The target is Legionella serine/threonine-protein kinase B.

Target sequence: MKIILLTSLIIISPLTLAKSYYEPHHIQVFKEKGVCDGCDLSGFDLTTNKNGPIVLKNSNLIRSNFYSPGNRQYSDFSNVMGLRFSMYDGEFSYSNFTNADLRNANLRYNNFTSADFTGANLTGADFYRVNLYHAKISSEQLKSVENICGAILPDGTEKDC

Starting binder: MTPEQRRVFNHVVRIVRKLLKNQGALNKSVDVRALTEEVLEDVAEPLQVDLSEEEFEEMVEAVLEQLKK

Here is the predicted structure of the unmutated complex.
Amino acid sequence: MKIILLTSLIIISPLTLAKSYYEPHHIQVFKEKGVCDGCDLSGFDLTTNKNGPIVLKNSNLIRSNFYSPGNRQYSDFSNVMGLRFSMYDGEFSYSNFTNADLRNANLRYNNFTSADFTGANLTGADFYRVNLYHAKISSEQLKSVENICGAILPDGTEKDC
Amino acid sequence: MTPEQRRVFNHVVRIVRKLLKNQGALNKSVDVRALTEEVLEDVAEPLQVDLSEEEFEEMVEAVLEQLKK
């Protein structure tokens, strides 16, 4: 069993230790390859210096963050568990978010041009100043978000603040 | 500027440039200082960067100067 200790104060529970034992390299695989299908990345900082498409489909991203993701066009986030996922200021044109659970996710300042949100749960998500031009997203999904102020809507019009 | 403050600064410049490009495509006039202040507040919080009132104003001015380039 591997015990991972950070430089900050950490309380380690039996569940945390079991998670580290079974999933100790998912974050390393993702950061090296940009691909981690069905991984548990919950609570991790996903920031990487690489650009290009990433594949995180079927992954657990609960409470993880991806600050300033860079150029990530054509990425795959389908079927992710993204409750309270935070992702700021990325370029995700043509990316796949189908069937993603993004409840209460903070998704501010992202470019989602032509992205696919079909079947995604966006309840309570923060879409402040996102670009949704040509995105596949229903009016019911848009009504479910917490904040859409300043967004470019799928038809190219801007939502007033 | 600390390394953390530099990260905030760079992020704010990038976001504001992106938003201004979008607004130009929509032919909307924009109060660039007010937008910069709003974005700076919004970026600093999740990065846990505390700015004094003087540091905040200095960073706003630095961002505005950088946007001229």
């Amino acid at each position: 069993m591997k015990i991972i200790l950070l430089t900050s104060l950490i309380i380690i529970s039996p569940l945390t230790l079991a998670k580290s034992y079974y999933e100790p390299h998912h974050i390393q695989v993702f950061k090296e390859k940009g691909v981690c299908d069905g991984c548990d990345l919950s609570g991790f900082d996903l920031t990487t210096n690489k650009n290009g498409p990433i594949v995180l489909k079927n992954s657990n991203l609960i409470r993880s963050n991806f600050y300033s993701p860079g150029n990530r066009q054509y990425s795959d986030f389908s079927n992710v568990m993204g409750l309270r996922f935070s992702m700021y200021d990325g370029e995700f044109s043509y990316s796949n978010f189908t069937n993603a659970d993004l409840r209460n996710a903070n998704l501010r300042y992202n470019n989602f041009t032509s992205a696919d949100f079909t079947g995604a749960n966006l309840t309570g998500a923060d879409f402040y100043r996102v670009n949704l031009y040509h995105a596949k997203i229903s009016s019911e999904q848009l009504k479910s978000v917490e904040n859409i102020c300043g967004a470019i809507l799928p038809d190219g019009t801007e939502k007033d603040c | 500027m600390t390394p953390e403050q530099r990260r905030v600064f760079n992020h704010v410049v990038r976001i504001v440039r992106k938003l201004l490009k979008n607004q130009g495509a929509l032919n909307k006039s924009v109060d660039v200082r007010a937008l910069t202040e709003e974005v700076l507040e919004d970026v600093a919080e999740p990065l846990q960067v505390d700015l004094s009132e003087e540091e905040f104003e200095e960073m706003v001015e630095a961002v505005l100067e950088q946007l001229k380039k």

Every structure and binding effect here is computed, not observed in an experiment.

## Mutant 1

Would K28Q be a step backward for this binder?

Result: Yes, predicted binding worsens. The change removes a positive charge from a binder loop, but neither version docks convincingly, so contacts cannot explain the drop. The starting design remains the incumbent.

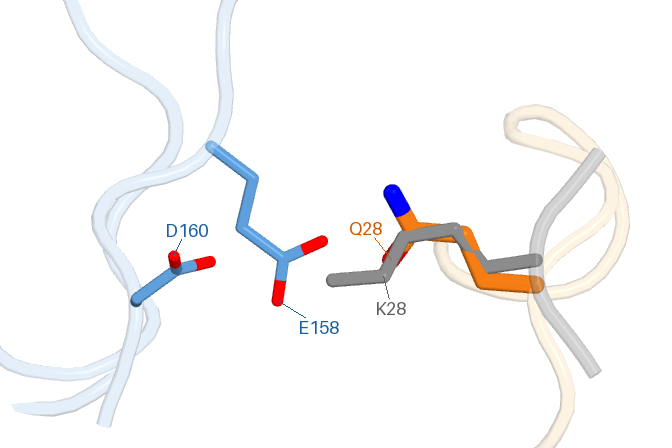
K28Q near target E158 and D160, with the old side chain gray, the new one orange and target residues blue. Here and below, any dashes link polar atoms that lie close in one sampled model; the discussion ignores those that don't recur across predictions.

## Mutant 2

Does K18R+L26M make a better or a worse binder?

Result: A worse one, by prediction. Both changes in helix 1 are conservative, keeping a positive charge and a hydrophobic side chain. There is still no reliable pose to interpret, and both are dropped.

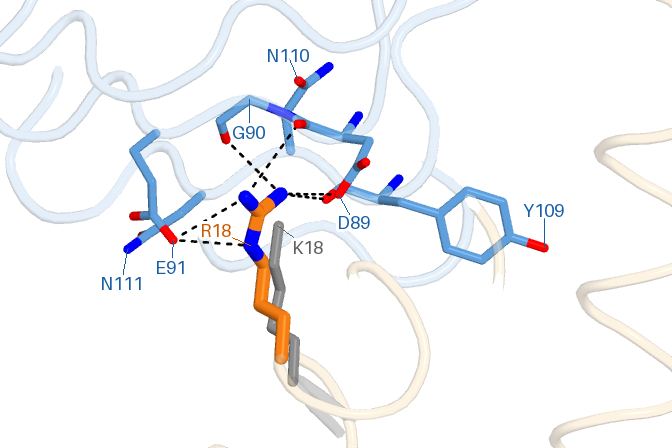
K18R with target D89, G90, E91, Y109, N110 and N111.

## Mutant 3

Does L19F+L35M help, hurt or make no difference?

Result: It is predicted to hurt. A leucine in each of the first two helices gives way to another hydrophobic residue, and the binder's placement stays uncertain. The leucines remain.

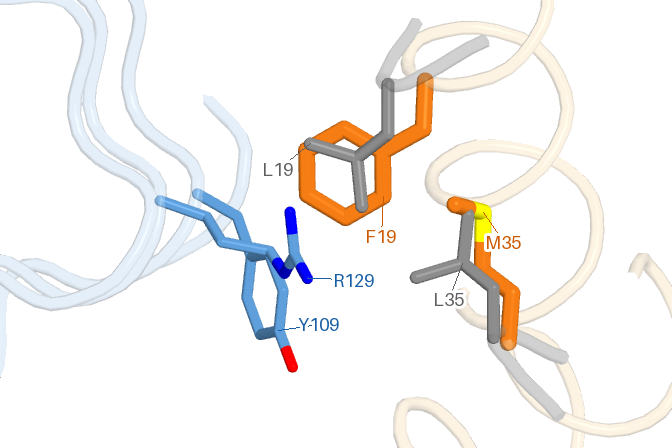
L19F+L35M with target Y109 and R129.

## Mutant 4

Can I order E38L without worrying about losing binding?

Result: No, binding is expected to drop. Helix 2 trades an acid for a greasy side chain, with no trustworthy pose to show why that matters. The incumbent stands.

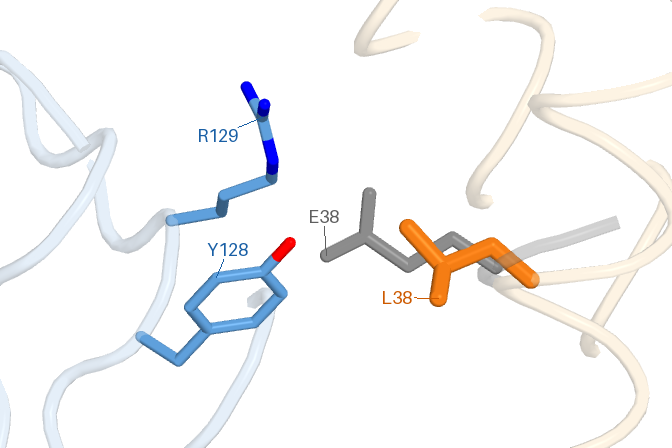
E38L with target Y128 and R129.

## Mutant 5

Would P46E+L47F set this binder back?

Result: No, it is a large predicted step forward, and a credible pose appears. On helix 2, E46 hydrogen-bonds to target Y67, S86 and N106 and rests against Y88, while F47 packs against Y67 and Y88.

An aromatic ring plausibly suits those tyrosines, and removing proline may steady the helix, but the two contributions cannot be separated. This mutant becomes the incumbent.

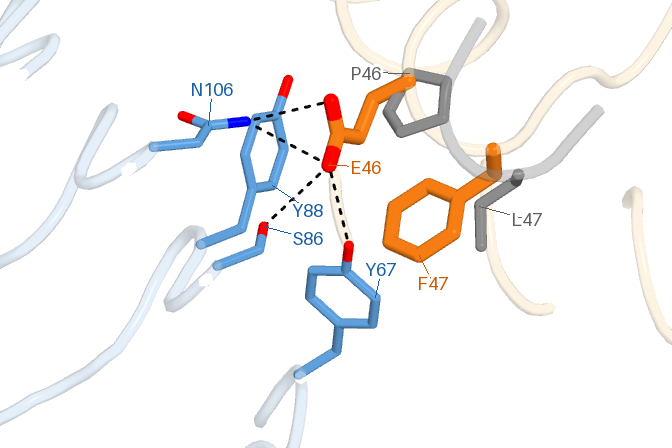
P46E+L47F with target Y67, S86, Y88 and N106.

## Mutant 6

Is the binder better or worse with R7Y+E46H?

Result: Worse, the prediction says. H46 keeps the hydrogen bond to target Y67 and the packing on Y88, but loses the bonds to S86 and N106. In helix 1, R7 only grazes target T47 and Y67, and Y7 only grazes Y67.

Binder D42 gains a hydrogen bond to target Y88, yet either change could outweigh that. Neither is kept.

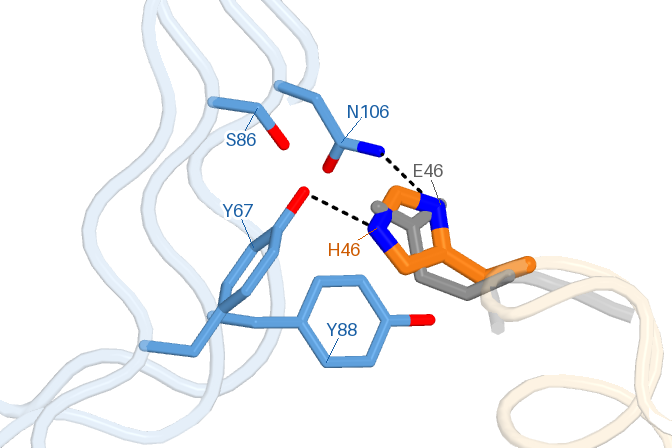
E46H with target Y67, S86, Y88 and N106.

## Mutant 7

How does F9Y+E38R rate: helpful, harmful or neutral?

Result: Neutral, as modelled. Position 9 in helix 1 makes no lasting target contact with either ring. Binder E38 hydrogen-bonds to target Y128 and forms a salt bridge with R129, whereas R38 gives up both and brings like charges together. The contacts do not explain why this costs so little. The incumbent stays.

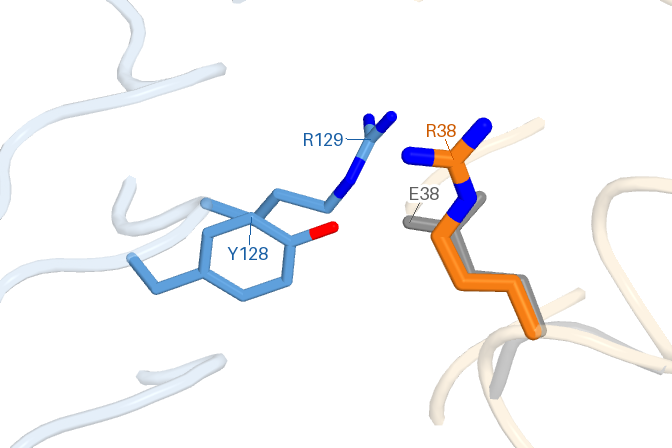
E38R with target Y128 and R129.

## Mutant 8

Can I order H11K+Q48E and count on keeping binding?

Result: No, predicted binding falls. In helix 1, H11 hydrogen-bonds to and packs against target D89. K11 keeps the packing, forms a salt bridge there and bonds to the backbone of Y67. Loop position 48 has no steady contact either way.

Binder R14 and F47, however, lose their packing on target P69 and Y67, respectively. A new charge pair may not repay disturbed neighbors. Both changes are discarded.

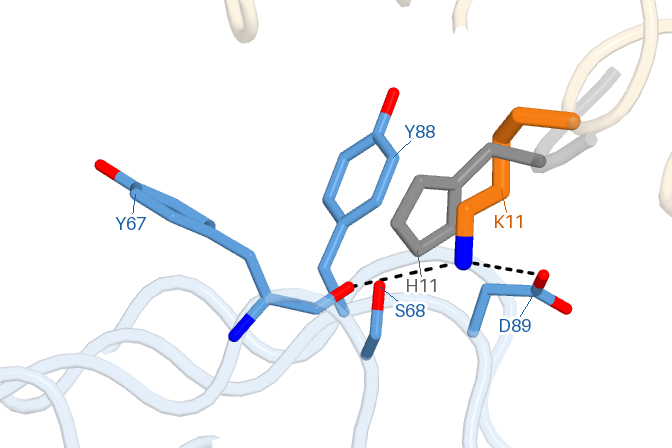
H11K with target Y67, S68, Y88 and D89.

## Mutant 9

Would K18N+D42W be a step backward?

Result: Yes, predicted binding worsens sharply, and the pose becomes unreliable. In the incumbent, K18 forms salt bridges with target D89 and E91 and bonds to the backbone of G90 and Y109. D42, on helix 2, pairs with target R108 and both hydrogen-bonds to and packs against Y109.

Removing two complementary charges probably matters, though the blame cannot be divided. The incumbent keeps both.

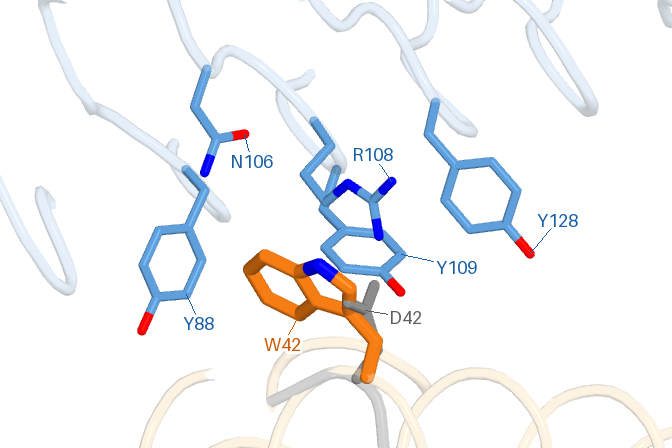
D42W with target Y88, N106, R108, Y109 and Y128.

## Mutant 10

Does E38R alone make a better or a worse binder?

Result: Neither; predicted binding stays comparable. R38 merely brushes target Y128, and the glutamate's hydrogen bond and R129 salt bridge are gone. That charge pair seems dispensable, at least with a long, polar replacement. E38 stays.

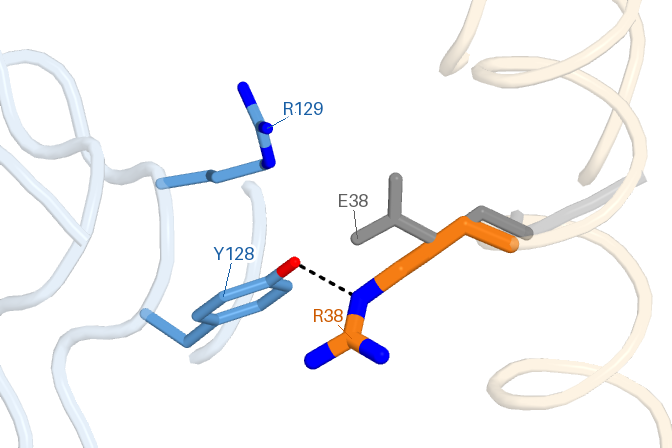
E38R alone, with target Y128 and R129.

## Mutant 11

Does Q48E alone help, hurt or do neither?

Result: It is computed to be neutral. Neither side chain at this loop position engages the target steadily, which points to H11K as the likelier cause of the drop in mutant 8. The incumbent is unchanged.

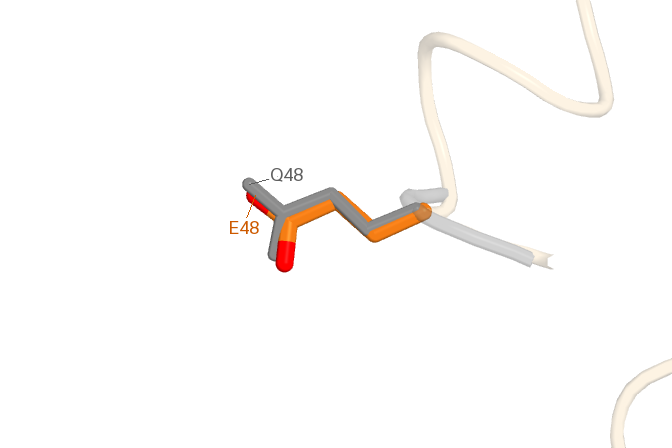
Q48E, with no target residue close enough to draw.

## Mutant 12

Is D42Y+F47L safe to order without losing binding?

Result: No, a steep loss is expected. Y42 packs against target R108 and Y109 and bonds to N106, but lacks the aspartate's salt bridge and its hydrogen bond to Y109. L47 still touches target Y67 but no longer Y88.

Helix 1 contacts shift too: binder H11 leaves target D89 for Y88. The lost charge and the lost ring are both suspects, and neither change is kept.

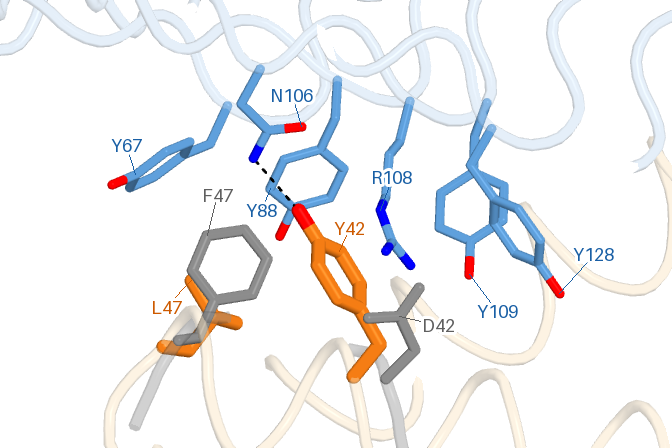
D42Y+F47L with target Y67, Y88, N106, R108, Y109 and Y128.

## Mutant 13

Would V43T be a step backward for this binder?

Result: No, a predicted step forward. On helix 2, V43 only packs against target Y88. T43 keeps that packing and adds hydrogen bonds to Y88 through both side chain and backbone. Binder I15 also settles against target Y88, and V39 against Y109.

Threonine has nearly valine's shape but carries a hydroxyl, which likely suits a tyrosine offering both a ring and a polar tip. This is the new incumbent.

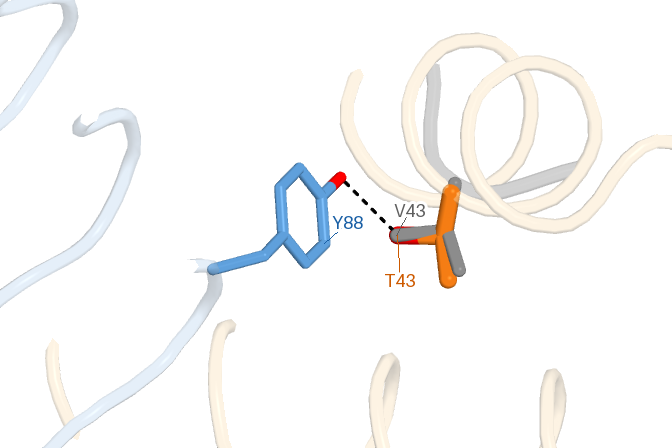
V43T with target Y88.

## Mutant 14

Does L35F leave us with a better or a worse binder?

Result: A worse one, as modelled. On helix 2, L35 hardly reaches target R129, while F35 packs against it. Binder R7 and H11 also gain bonds to target S68.

Meanwhile, binder L19 loses its packing on target Y109, R14 leaves P69, and K18 loses its bond to G90. The larger ring may nudge helix 1 into a poorer fit. L35 is retained.

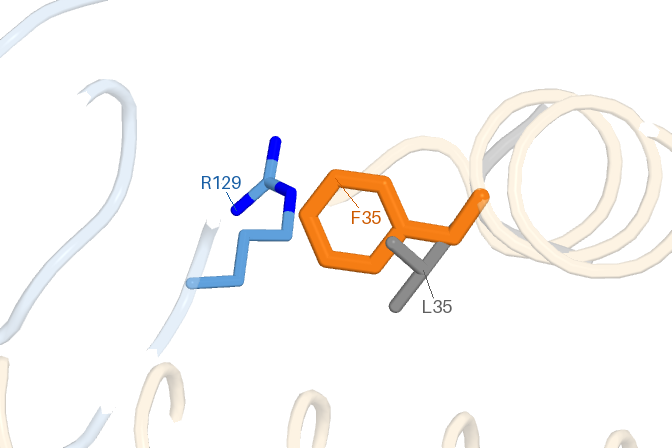
L35F with target R129.

## Mutant 15

Is E38T helpful, harmful or neutral?

Result: Very harmful, by prediction. The mutant has no dependable pose, where E38 had held target Y128 and R129. Lost charge pairing is an incomplete explanation, since arginine was tolerated in the previous incumbent. Threonine is short and branches near the backbone, so it may lack reach or weaken the helix. E38 stays.

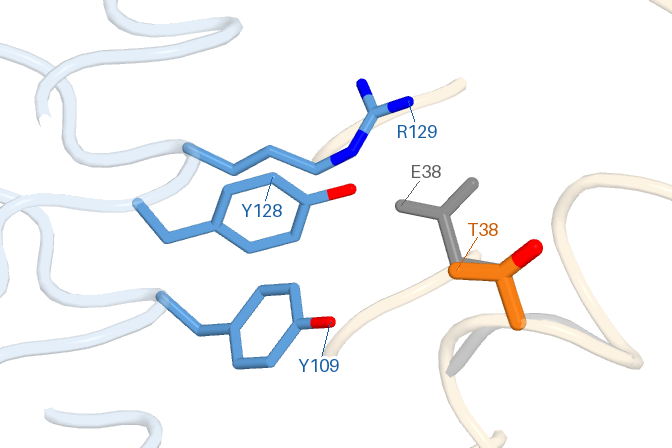
E38T laid onto the incumbent's pose, with target Y109, Y128 and R129.

## Mutant 16

Can I order R14Q+L35F without risking binding?

Result: No, predicted binding drops heavily, and the docking becomes uncertain. Binder R14 had packed against target P69 and D89 and formed a salt bridge with D89, which neutral glutamine cannot do. L35F alone was less damaging, suggesting that losing R14 adds to the harm. Both are rejected.

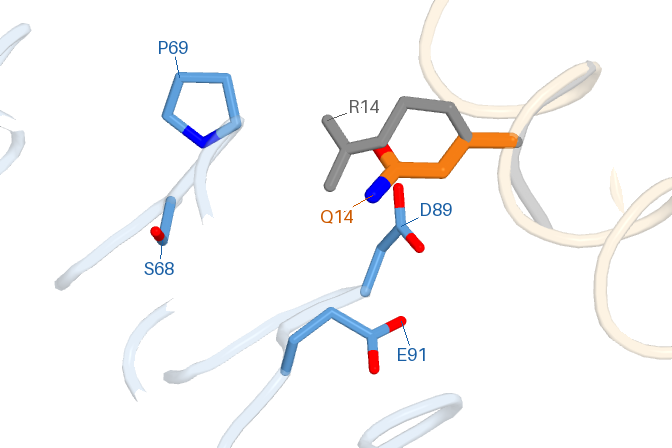
R14Q laid onto the incumbent's pose, with target S68, P69, D89 and E91.

## Mutant 17

Would D42E move this binder backward?

Result: Yes, a long way in the prediction. E42 keeps the salt bridge with target R108 but loses both the hydrogen bond and the packing with Y109. Charge alone appears insufficient: aspartate's shorter side chain seems to fit both partners at once. D42 stays.

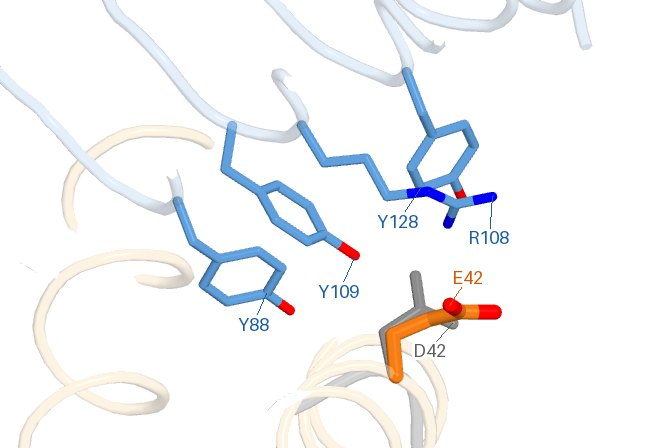
D42E with target Y88, R108, Y109 and Y128.

## Mutant 18

Does Q23K+E46W give a better or a worse binder?

Result: A better one, by prediction. In helix 1, K23 replaces glutamine's hydrogen bond to target E158 with a salt bridge and packing. W46 gives up the bonds to target S86 and N106, but lies against Y67, S86 and Y88 and hydrogen-bonds to Y67's backbone.

Binder R7 and H11 gain bonds to target S68, while F47 loses contact with Y88, R14 with P69, and K18 with G90. Charge pairing and a broad ring among tyrosines are both plausible gains, but neither is tested alone. This mutant becomes the incumbent.

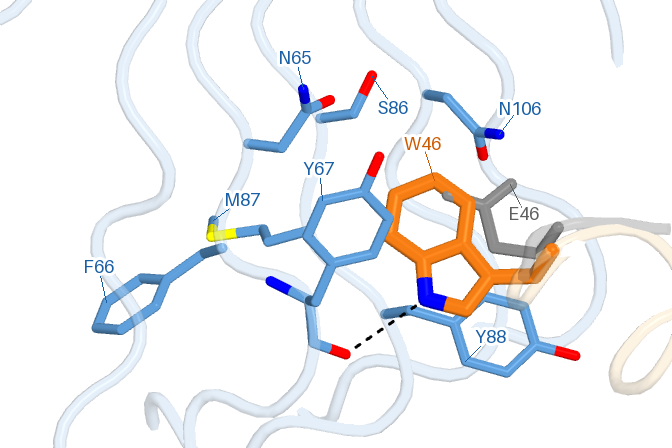
E46W with target N65, F66, Y67, S86, M87, Y88 and N106.

## Mutant 19

Does E38V+V39S help, hurt or leave things level?

Result: It is predicted to hurt badly, leaving no reliable pose. Binder E38 had engaged target Y128 and R129, and V39 had packed against Y109. Valine at 38 echoes the short, branched threonine, while serine offers less nonpolar surface at 39. Either could be responsible, and both are dropped.

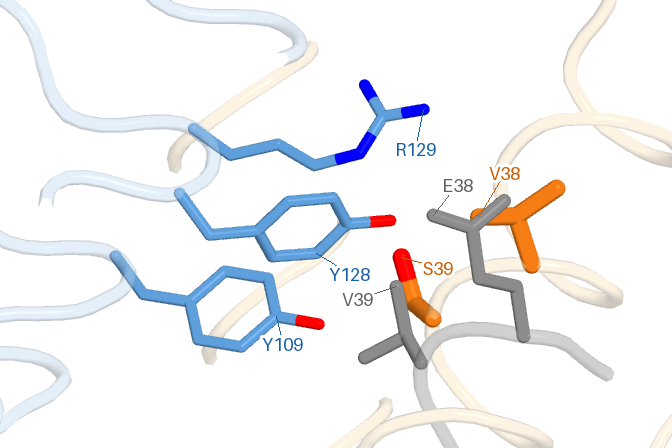
E38V+V39S with target Y109, Y128 and R129.

## What the target wants

The best design is mutant 18, which carries Q23K+V43T+P46W+L47F and is predicted to bind far better than the start.

Final binder: MTPEQRRVFNHVVRIVRKLLKNKGALNKSVDVRALTEEVLEDTAEWFQVDLSEEEFEEMVEAVLEQLKK

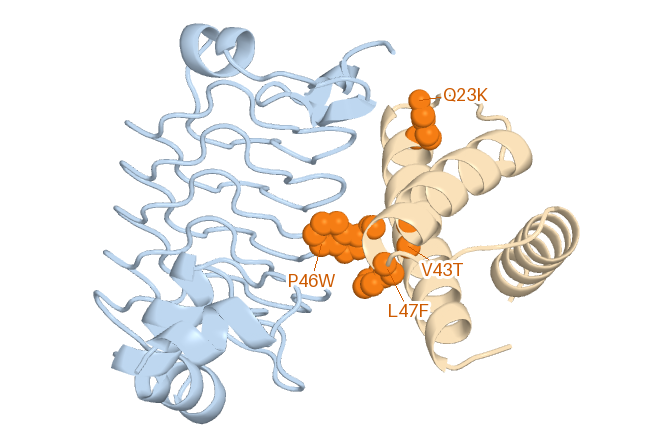
The final complex, with the target pale blue, the binder pale orange and side chains that differ from the start as orange spheres.

On helix 2, the predictions favor aromatic residues at 46 and 47 against target Y67, with W46 also covering Y88, though both arrived in paired changes. The clearest single-change lessons are threonine at 43, to pack against and hydrogen-bond with target Y88, and aspartate at 42, to engage R108 and Y109 together. Position 38 seems to prefer a long, polar side chain near target Y128 and R129.

On helix 1, they favor positive charges facing the target's acids: R14 and K18 at D89 and E91, and K23, joined by loop residue K28, at E158. Binder H11 bonds to target S68 and D89, while hydrophobic I15, L19 and V39 gather around target Y109.

The predictions argue against larger residues at binder position 42, short branched ones at 38, phenylalanine at 35 and probably lysine at 11. A new contact or a preserved charge is not enough if the neighboring fit suffers.